Engineer: The target is toxin CcdB from Enterovirga rhinocerotis, with this sequence: MRQFSVCRLKGRSGTLSGRLVVVLQHDLLSDLRTRIVAPLLSLTEADAIGRIAPEVAFGGRRYRLCLYELMTIDISSLSEPSGTVDVHDAVMRGIDQIFAGV

The starting minibinder is: SPPVREPAIVIVRLFDGGKLWVIVYRDEKGRIVKVIIILYDDDTGKEREVATMTKDGDEITAEIKPPDDDDDPFFLDSILSLLALLELVMSRS

The two are predicted to dock like this:
């Protein structure tokens, strides 16, 4: 599971089944059994809050990457990747704002 | 150094329940100097500190509390995944 892969949450349990998420975890930590992720939500579902929900194009549609909704997910609950997104700088800016307030 | 600003609180969700409260302390320049991670149960109001991180100069250290017997088997990995992200943020400030 590479950094910035787009996956779906598998519907074992819970209300988030089938939701698109982006893996934020650095590739050097691929041995862990969990991944830290953020959801991709439709533009109508997510707040338009600048850096902490940057707009991302994927699969011919536009989403917001909701960096303020971080989750840790066991890897068995993530689908095979559907692709990747080129979001490194946007993610770093958003994470900085969320945690460091800049 | 002691924190100068009011701490920020960031919520990180665990899949299938549970919440981690990430309490972030910053100095007067906005740089992160301490993070406390608390497992919080909304139903009981029970809180348990599960990890801390501190930054002193360029040195970042982390302490992880021993898990409880009732913890989900992947709980430690979840903490480590979060600490790795926080280390990246702290090293950039």
């Amino acid at each position: 599971m590479r950094q910035f892969s787009v996956c779906r949450l598998k519907g074992r349990s819970g209300t988030l089944s089938g939701r698109l998420v982006v893996v934020l975890q650095h590739d050097l930590l691929s041995d862990l059994r969990t991944r830290i992720v953020a959801p991709l939500l439709s533009l109508t579902e997510a707040d338009a809050i600048g850096r902490i929900a940057p707009e991302v194009a994927f699969g011919g549609r536009r989403y917001r990457l909701c960096l303020y909704e971080l989750m840790t997910i066991d890897i068995s609950s993530l689908s095979e990747p559907s692709g990747t997104v080129d979001v490194h700088d946007a993610v770093m800016r958003g994470i900085d704002q969320i945690f460091a307030g800049v | 150094s002691p924190p100068v600003r009011e701490p920020a609180i960031v919520i990180v969700r665990l899949f299938d329940g549970g919440k981690l409260w990430v309490i972030v302390y910053r100095d007067e320049k906005g740089r992160i100097v301490k993070v406390i991670i608390i497992l919080y149960d909304d139903d009981t109001g029970k809180e348990r500190e599960v990890a801390t991180m501190t930054k002193d100069g360029d040195e970042i250290t982390a302490e992880i509390k021993p898990p409880d017997d009732d913890d989900d088997p992947f709980f430690l990995d979840s903490i480590l995944s979060l600490l790795a992200l926080l280390e990246l943020v702290m090293s950039r400030s």

Analyst: Every structure and effect described here comes from computational prediction, with nothing measured.

Engineer: What does P73I do? The binder's P73 sits in a loop, and its backbone hydrogen-bonds to target R33.

Analyst: The mutant ranks lower than the starting design, which remains the baseline, and it cannot be placed reliably on the target. Proline's rigidity may hold this loop in shape just ahead of the binder's helix.

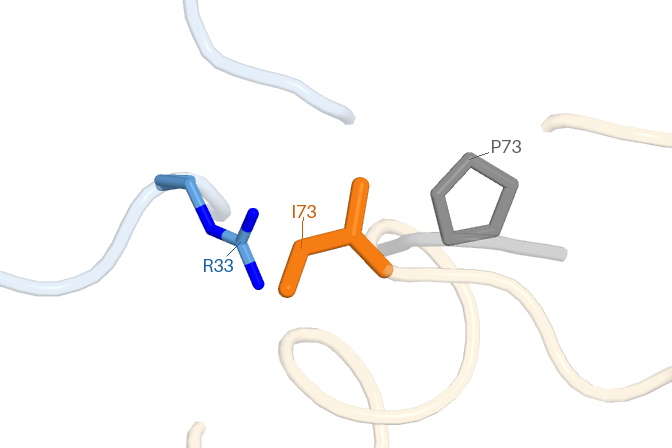
P73I overlaid on the baseline pose beside target R33, with the old side chain gray, the new one orange and target residues blue. Dashes in these pictures mark polar contacts in a single prediction; the description keeps to bonds found in a majority of the models.

Engineer: And V12G? This valine in the binder's first strand rests against target L70 and M71.

Analyst: Predicted affinity decreases sharply, and no dependable complex emerges. Glycine removes the hydrophobic side chain and makes the backbone more flexible, so it probably costs both packing and strand stability.

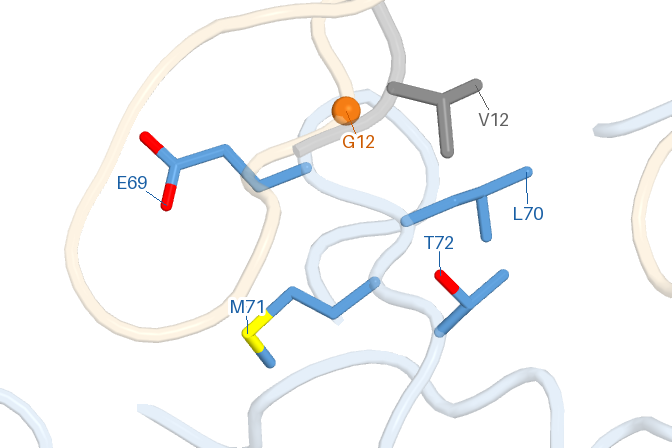
V12G with target E69, L70, M71 and T72.

Engineer: What about G30N, in a binder loop that only grazes target A100?

Analyst: It is predicted to bind better, so G30N enters the baseline. The asparagine brushes target A100, G101 and V102. Its amide could suit the exposed backbone at the end of the target chain, though such light contacts don't settle the reason.

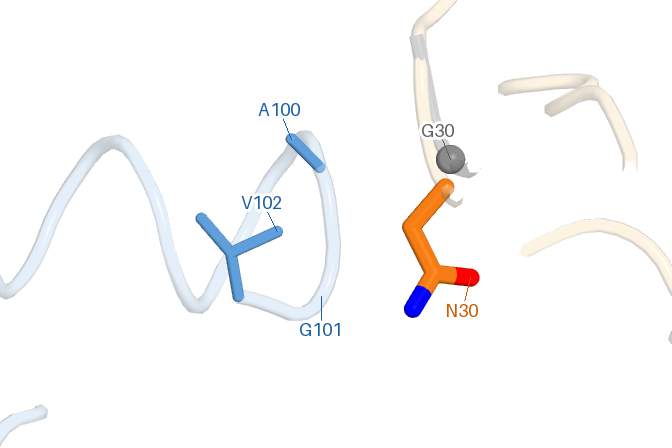
G30N near target A100, G101 and V102.

Engineer: How does V10A fare? The binder's V10, in the first strand, leans on target I98 and F99.

Analyst: That is expected to hurt. Alanine still reaches F99 but not I98. Binder I32 loses target F99 and A100, and binder R26 shifts from target A100 to a salt bridge with D96. The smaller side chain seems to leave this hydrophobic patch underfilled.

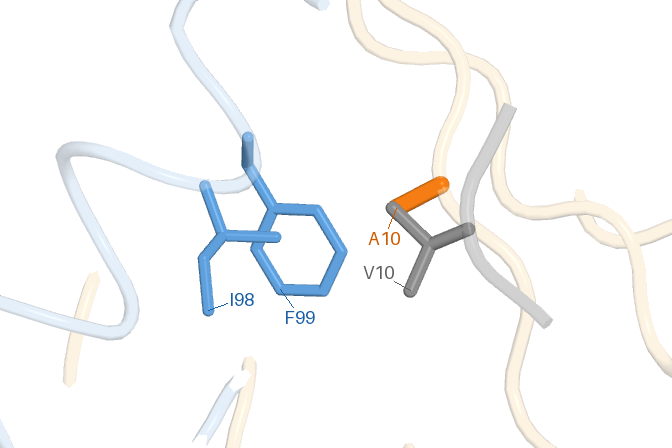
V10A with target I98 and F99.

Engineer: Take L14Q. The leucine, also in the binder's first strand, has only marginal contact with target T72.

Analyst: Predicted affinity is about the same, and the baseline keeps leucine. Glutamine is just as peripheral, although binder S78 loses its hydrogen bond to target T72. Leucine's hydrophobicity appears to add little here.

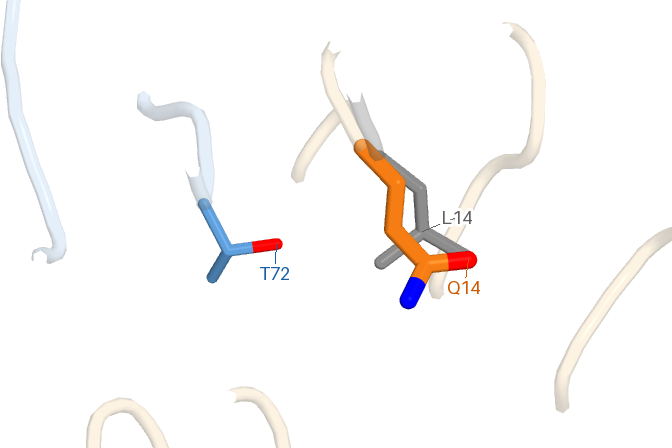
L14Q beside target T72.

Engineer: What happens with D77Y? The binder's helical D77 lies against target L32, R33 and T34, with a salt bridge to R33 and hydrogen bonds involving R33 and T34.

Analyst: The mutant ranks far lower, with no trustworthy binding arrangement. Tyrosine cannot supply the negative charge that complements the target's arginine, and its ring is probably too large for this closely fitted spot.

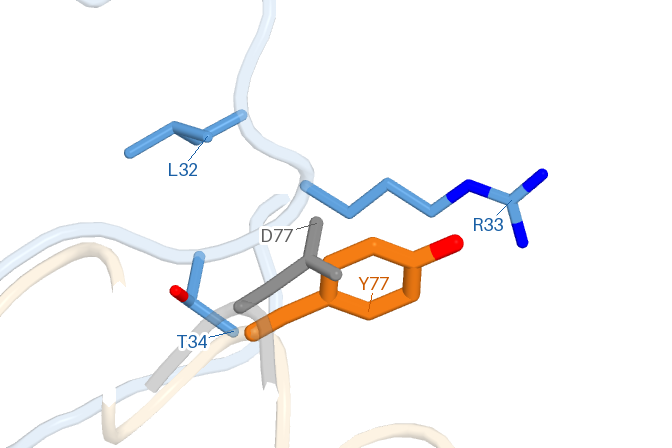
D77Y with target L32, R33 and T34.

Engineer: And V89N, further along the binder's helix, where valine meets target I95 and F99?

Analyst: It is predicted to weaken binding greatly, and the binder's placement becomes uncertain. Asparagine is similar in size but polar, and these hydrophobic neighbors would offer its amide little in return for shedding water.

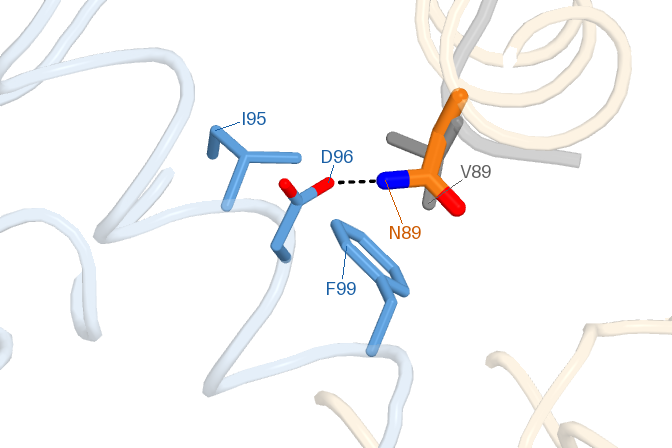
V89N near target I95, D96 and F99.

Engineer: How about S78T? This serine in the binder's helix sits against target T72 and hydrogen-bonds to it, while its backbone bonds to target T34.

Analyst: Predicted affinity drops steeply, without a credible docked structure. Threonine keeps the hydroxyl, so the likely trouble is its extra methyl group, which could crowd the site and is less comfortable in a helix.

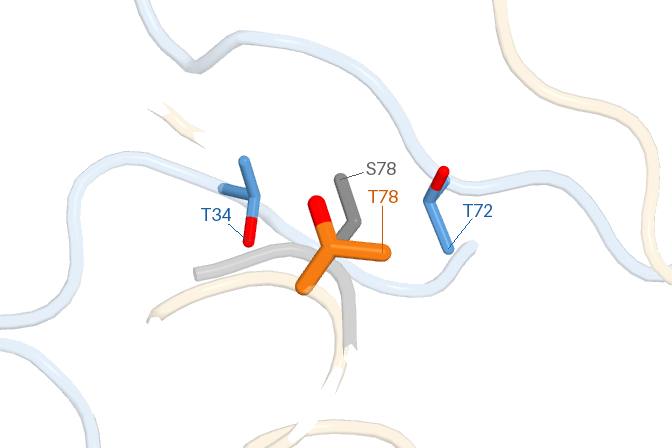
S78T with target T34 and T72.

Engineer: One helical turn on, the binder's S81 hydrogen-bonds to target Q25 and T34. What does S81M do?

Analyst: It is expected to hurt badly, and the prediction settles on no clear complex. Methionine cannot replace the hydroxyl's hydrogen bonds, and it probably needs more room than this polar site allows.

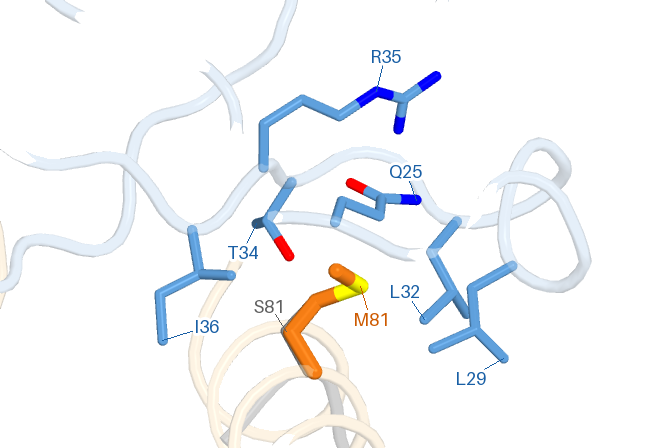
S81M among target Q25, L29, L32, T34, R35 and I36.

Engineer: What about V24L, in the binder's second strand, where valine touches target F99?

Analyst: This mutant is predicted to bind worse. Leucine keeps the F99 contact, and binder L85 gains one, but binder V22 loses its own. The longer side chain may rearrange the cluster around that ring without improving the fit.

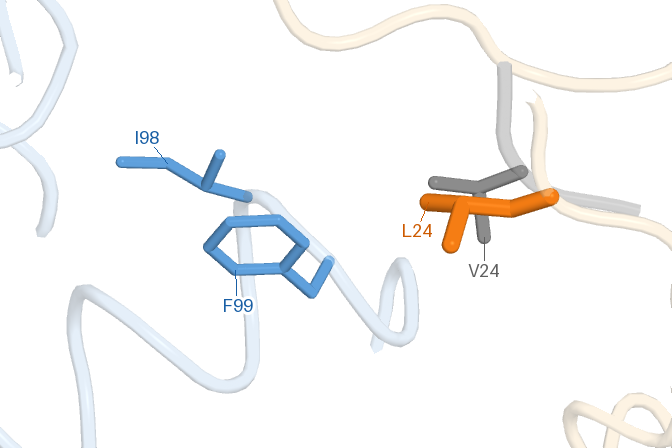
V24L near target I98 and F99.

Engineer: Back at binder L14, which skims target T72, what does L14R give?

Analyst: Predicted affinity increases substantially, and L14R joins G30N in the baseline. The arginine itself still only skims T72. Binder F15 takes over from R13 in contacting target M71, and binder D16 now lies near target D74, a pairing of like charges. These contacts don't explain the gain. Since glutamine made little difference, arginine's charge or reach may matter more than the removal of leucine.

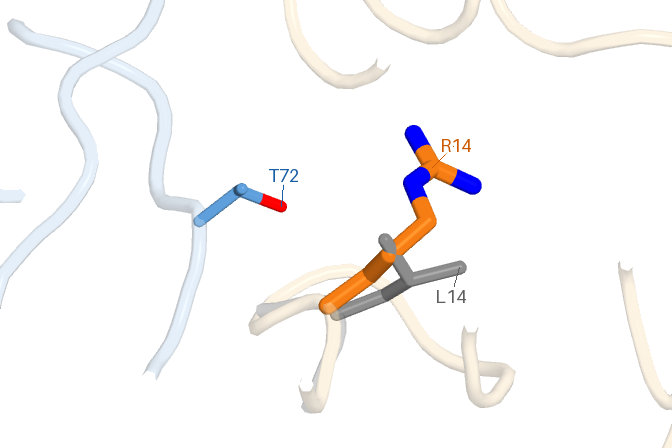
L14R beside target T72.

Engineer: And I11T? This isoleucine in the binder's first strand hardly reaches target L70.

Analyst: It ranks lower. Threonine's contact with L70 is equally faint, so the interface offers no explanation. The isoleucine may instead support the binder's own fold.

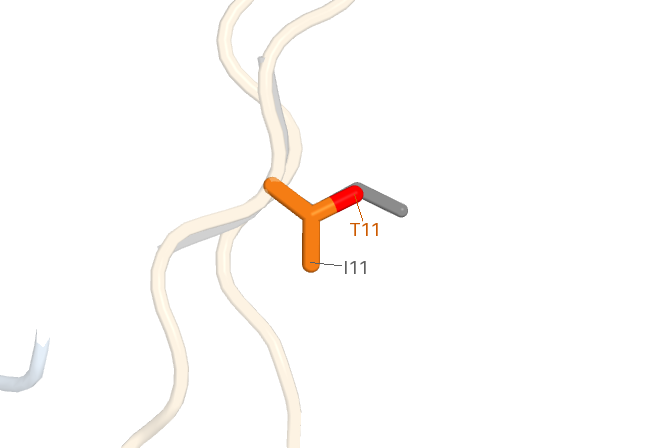
I11T, with no target residue close enough to be drawn.

Engineer: How does R26T+P73V+L85V do? Binder R26, in the second strand, touches target A100 and hydrogen-bonds to its backbone. Binder P73 has its backbone bond to target R33, and helical L85 nestles against target I36 and I95.

Analyst: The combination is predicted to bind much worse and has no reliable placement. Shorter side chains at 26 and 85 could fall short of their partners, and the loop again loses its proline. The blame cannot be assigned to any one mutation.

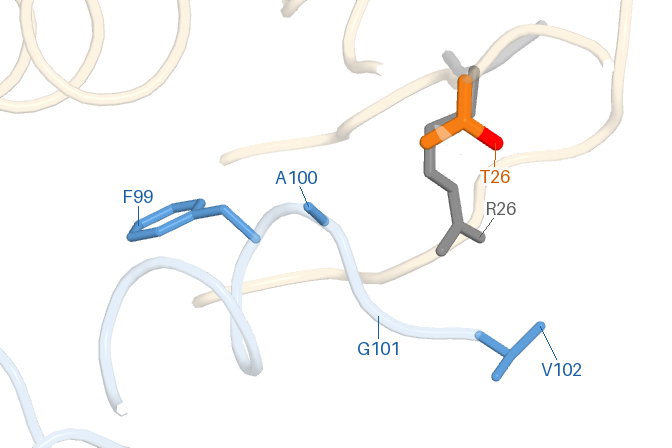
R26T overlaid on the baseline pose, with target F99, A100, G101 and V102.

Engineer: What about S93N, at the binder's very end, where serine has no lasting contact with the target?

Analyst: The ranking is essentially unchanged, so serine stays. Asparagine hydrogen-bonds to target D96 and touches A100. Binder F15 also picks up target L16, while binder I32 loses target F99. New contacts at a presumably mobile chain end may be worth little.

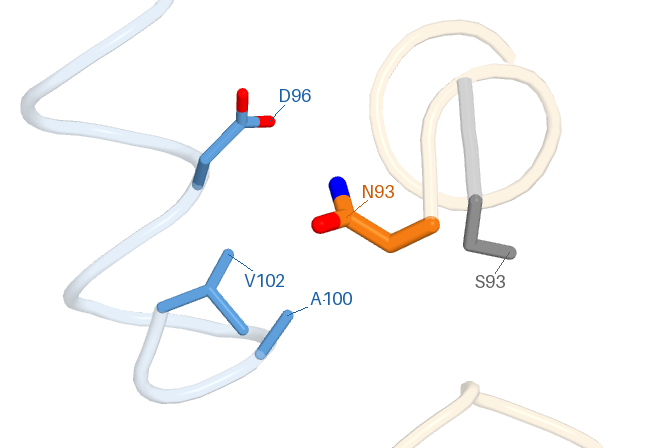
S93N with target D96, A100 and V102.

Engineer: Consider V12I+R13V+N30D. Binder V12 contacts target L70 and M71, and R13 pairs backbone to backbone with target L70 and T72. In this baseline, binder N30 hydrogen-bonds to the backbone of target A100.

Analyst: Together they are expected to hurt severely, leaving the complex poorly defined. The strand mutations might disturb the pairing, and aspartate lacks the hydrogen-bond donor of asparagine's side chain. Their separate effects are unknown.

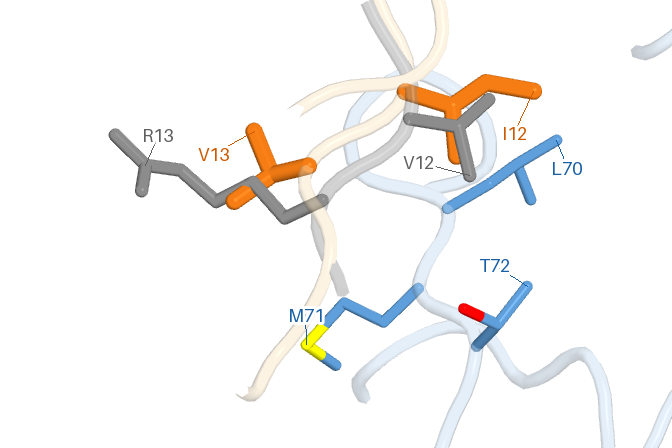
V12I and R13V with target L70, M71 and T72.

Engineer: And R13M+L82D+L86K? Besides changing that paired R13, it alters the binder's helix, where L82 lightly touches target I36 and L86 lies against target F99.

Analyst: It ranks far below the baseline, with no convincing bound structure. Putting charges where leucines face hydrophobic surface is a plausible cause and could also unsettle the binder's core, but a contribution from R13M cannot be excluded.

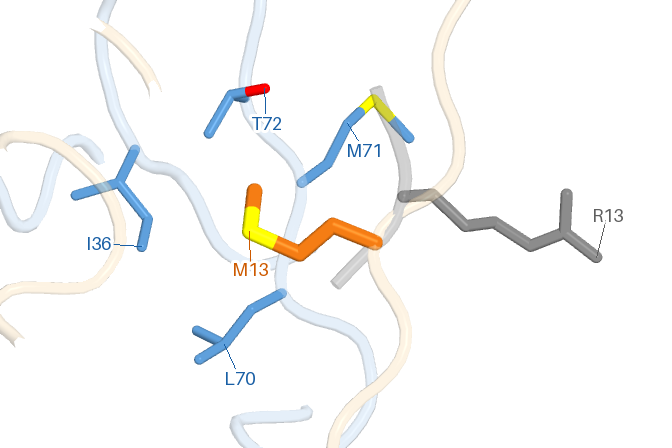
R13M overlaid on the baseline pose, with target I36, L70, M71 and T72.

Engineer: What does A84Q do? This alanine in the binder's helix touches target L29.

Analyst: It is predicted to bind about as well as the baseline, which stays as it is. Glutamine keeps L29 and extends to target H26. There seems to be room for a longer polar side chain, though little reward for it.

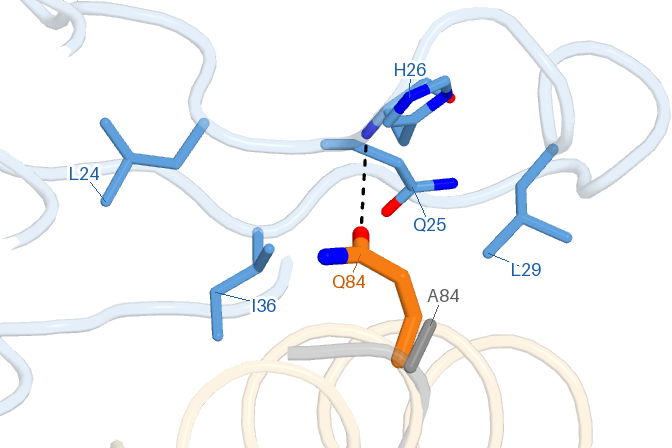
A84Q near target L24, Q25, H26, L29 and I36.

Engineer: How about R13H+R26L+L80R? Binder R13 pairs with the target's backbone at L70 and T72, R26 bonds to the backbone of target A100, and helical L80 rests on target L32.

Analyst: Predicted affinity decreases greatly, and the binding arrangement is unresolved. Leucine cannot make arginine's side-chain hydrogen bonds, and arginine at 80 would replace a hydrophobic contact with a positive charge near target R33. R13 is never mutated alone, so the importance of its side chain remains open.

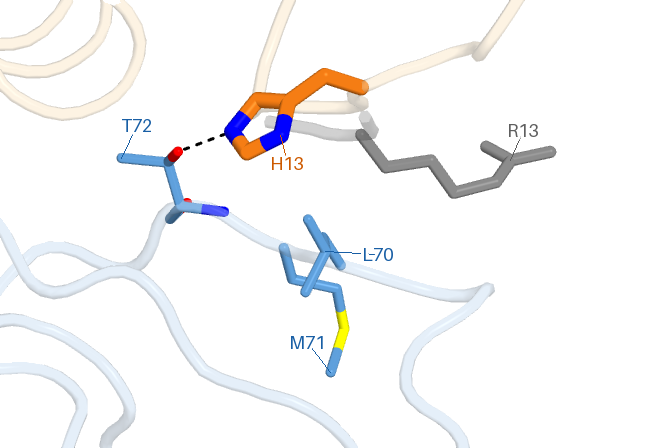
R13H with target L70, M71 and T72.

Engineer: What about D16S+A84Q+L88G? The binder's loop residue D16 sits near the like charge of target D74. In the helix, A84 touches target L29, and L88 grazes target M92.

Analyst: This mutant is predicted to strengthen binding and becomes the baseline. Neither S16 nor G88 keeps a steady target contact, while Q84 reaches target H26 and L29. Binder R92 now lies against target D96, though binder I32 loses target F99 and V89 loses target I95. Relief of the repulsion with D74 is a reasonable guess, especially as A84Q alone changes little, but neither D16S nor L88G is isolated.

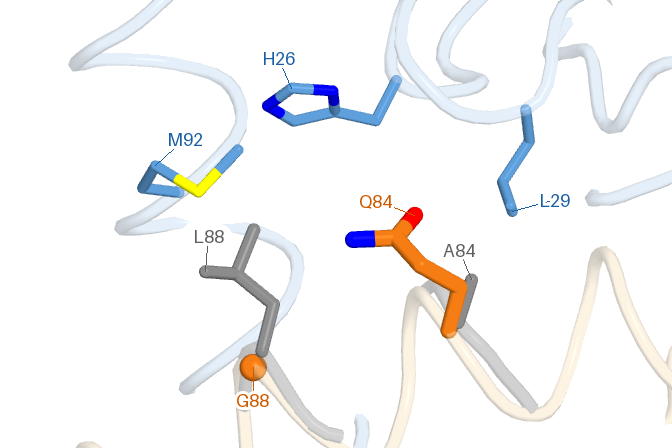
A84Q and L88G with target H26, L29 and M92.

Engineer: Which design is best overall?

Analyst: The one carrying L14R+D16S+G30N+A84Q+L88G, which ranks far higher than the start and has a confidently predicted interface. Its sequence is: SPPVREPAIVIVRRFSGGKLWVIVYRDEKNRIVKVIIILYDDDTGKEREVATMTKDGDEITAEIKPPDDDDDPFFLDSILSLLQLLEGVMSRS

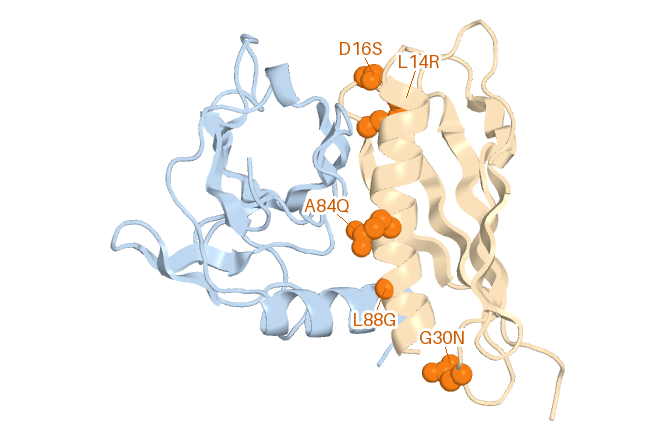
The whole final complex, with the target pale blue, the binder pale orange and side chains that differ from the start as orange spheres.

Engineer: So what does this target want from a binder?

Analyst: The predictions favor a strand that pairs with the target's backbone at L70 and T72 through binder positions 13 and 15, with valine at 12 against target L70 and M71. Beside it, they favor a helix preceded by P73, with aspartate at 77 for target R33 and small serines at 78 and 81 near target T72, T34 and Q25. The target's hydrophobic patch of I95, I98 and F99 suits well-fitted nonpolar side chains, supplied by binder V10, V22, L85, L86 and V89, while binder R92 complements target D96.

The predicted gains come from the edges, with arginine at binder position 14, asparagine at 30 and possibly the removal of the acid at 16. The predictions argue against adding bulk at 77, 78 or 81, shrinking the valines at 10 or 12, enlarging the one at 24, and making 11 or 89 polar.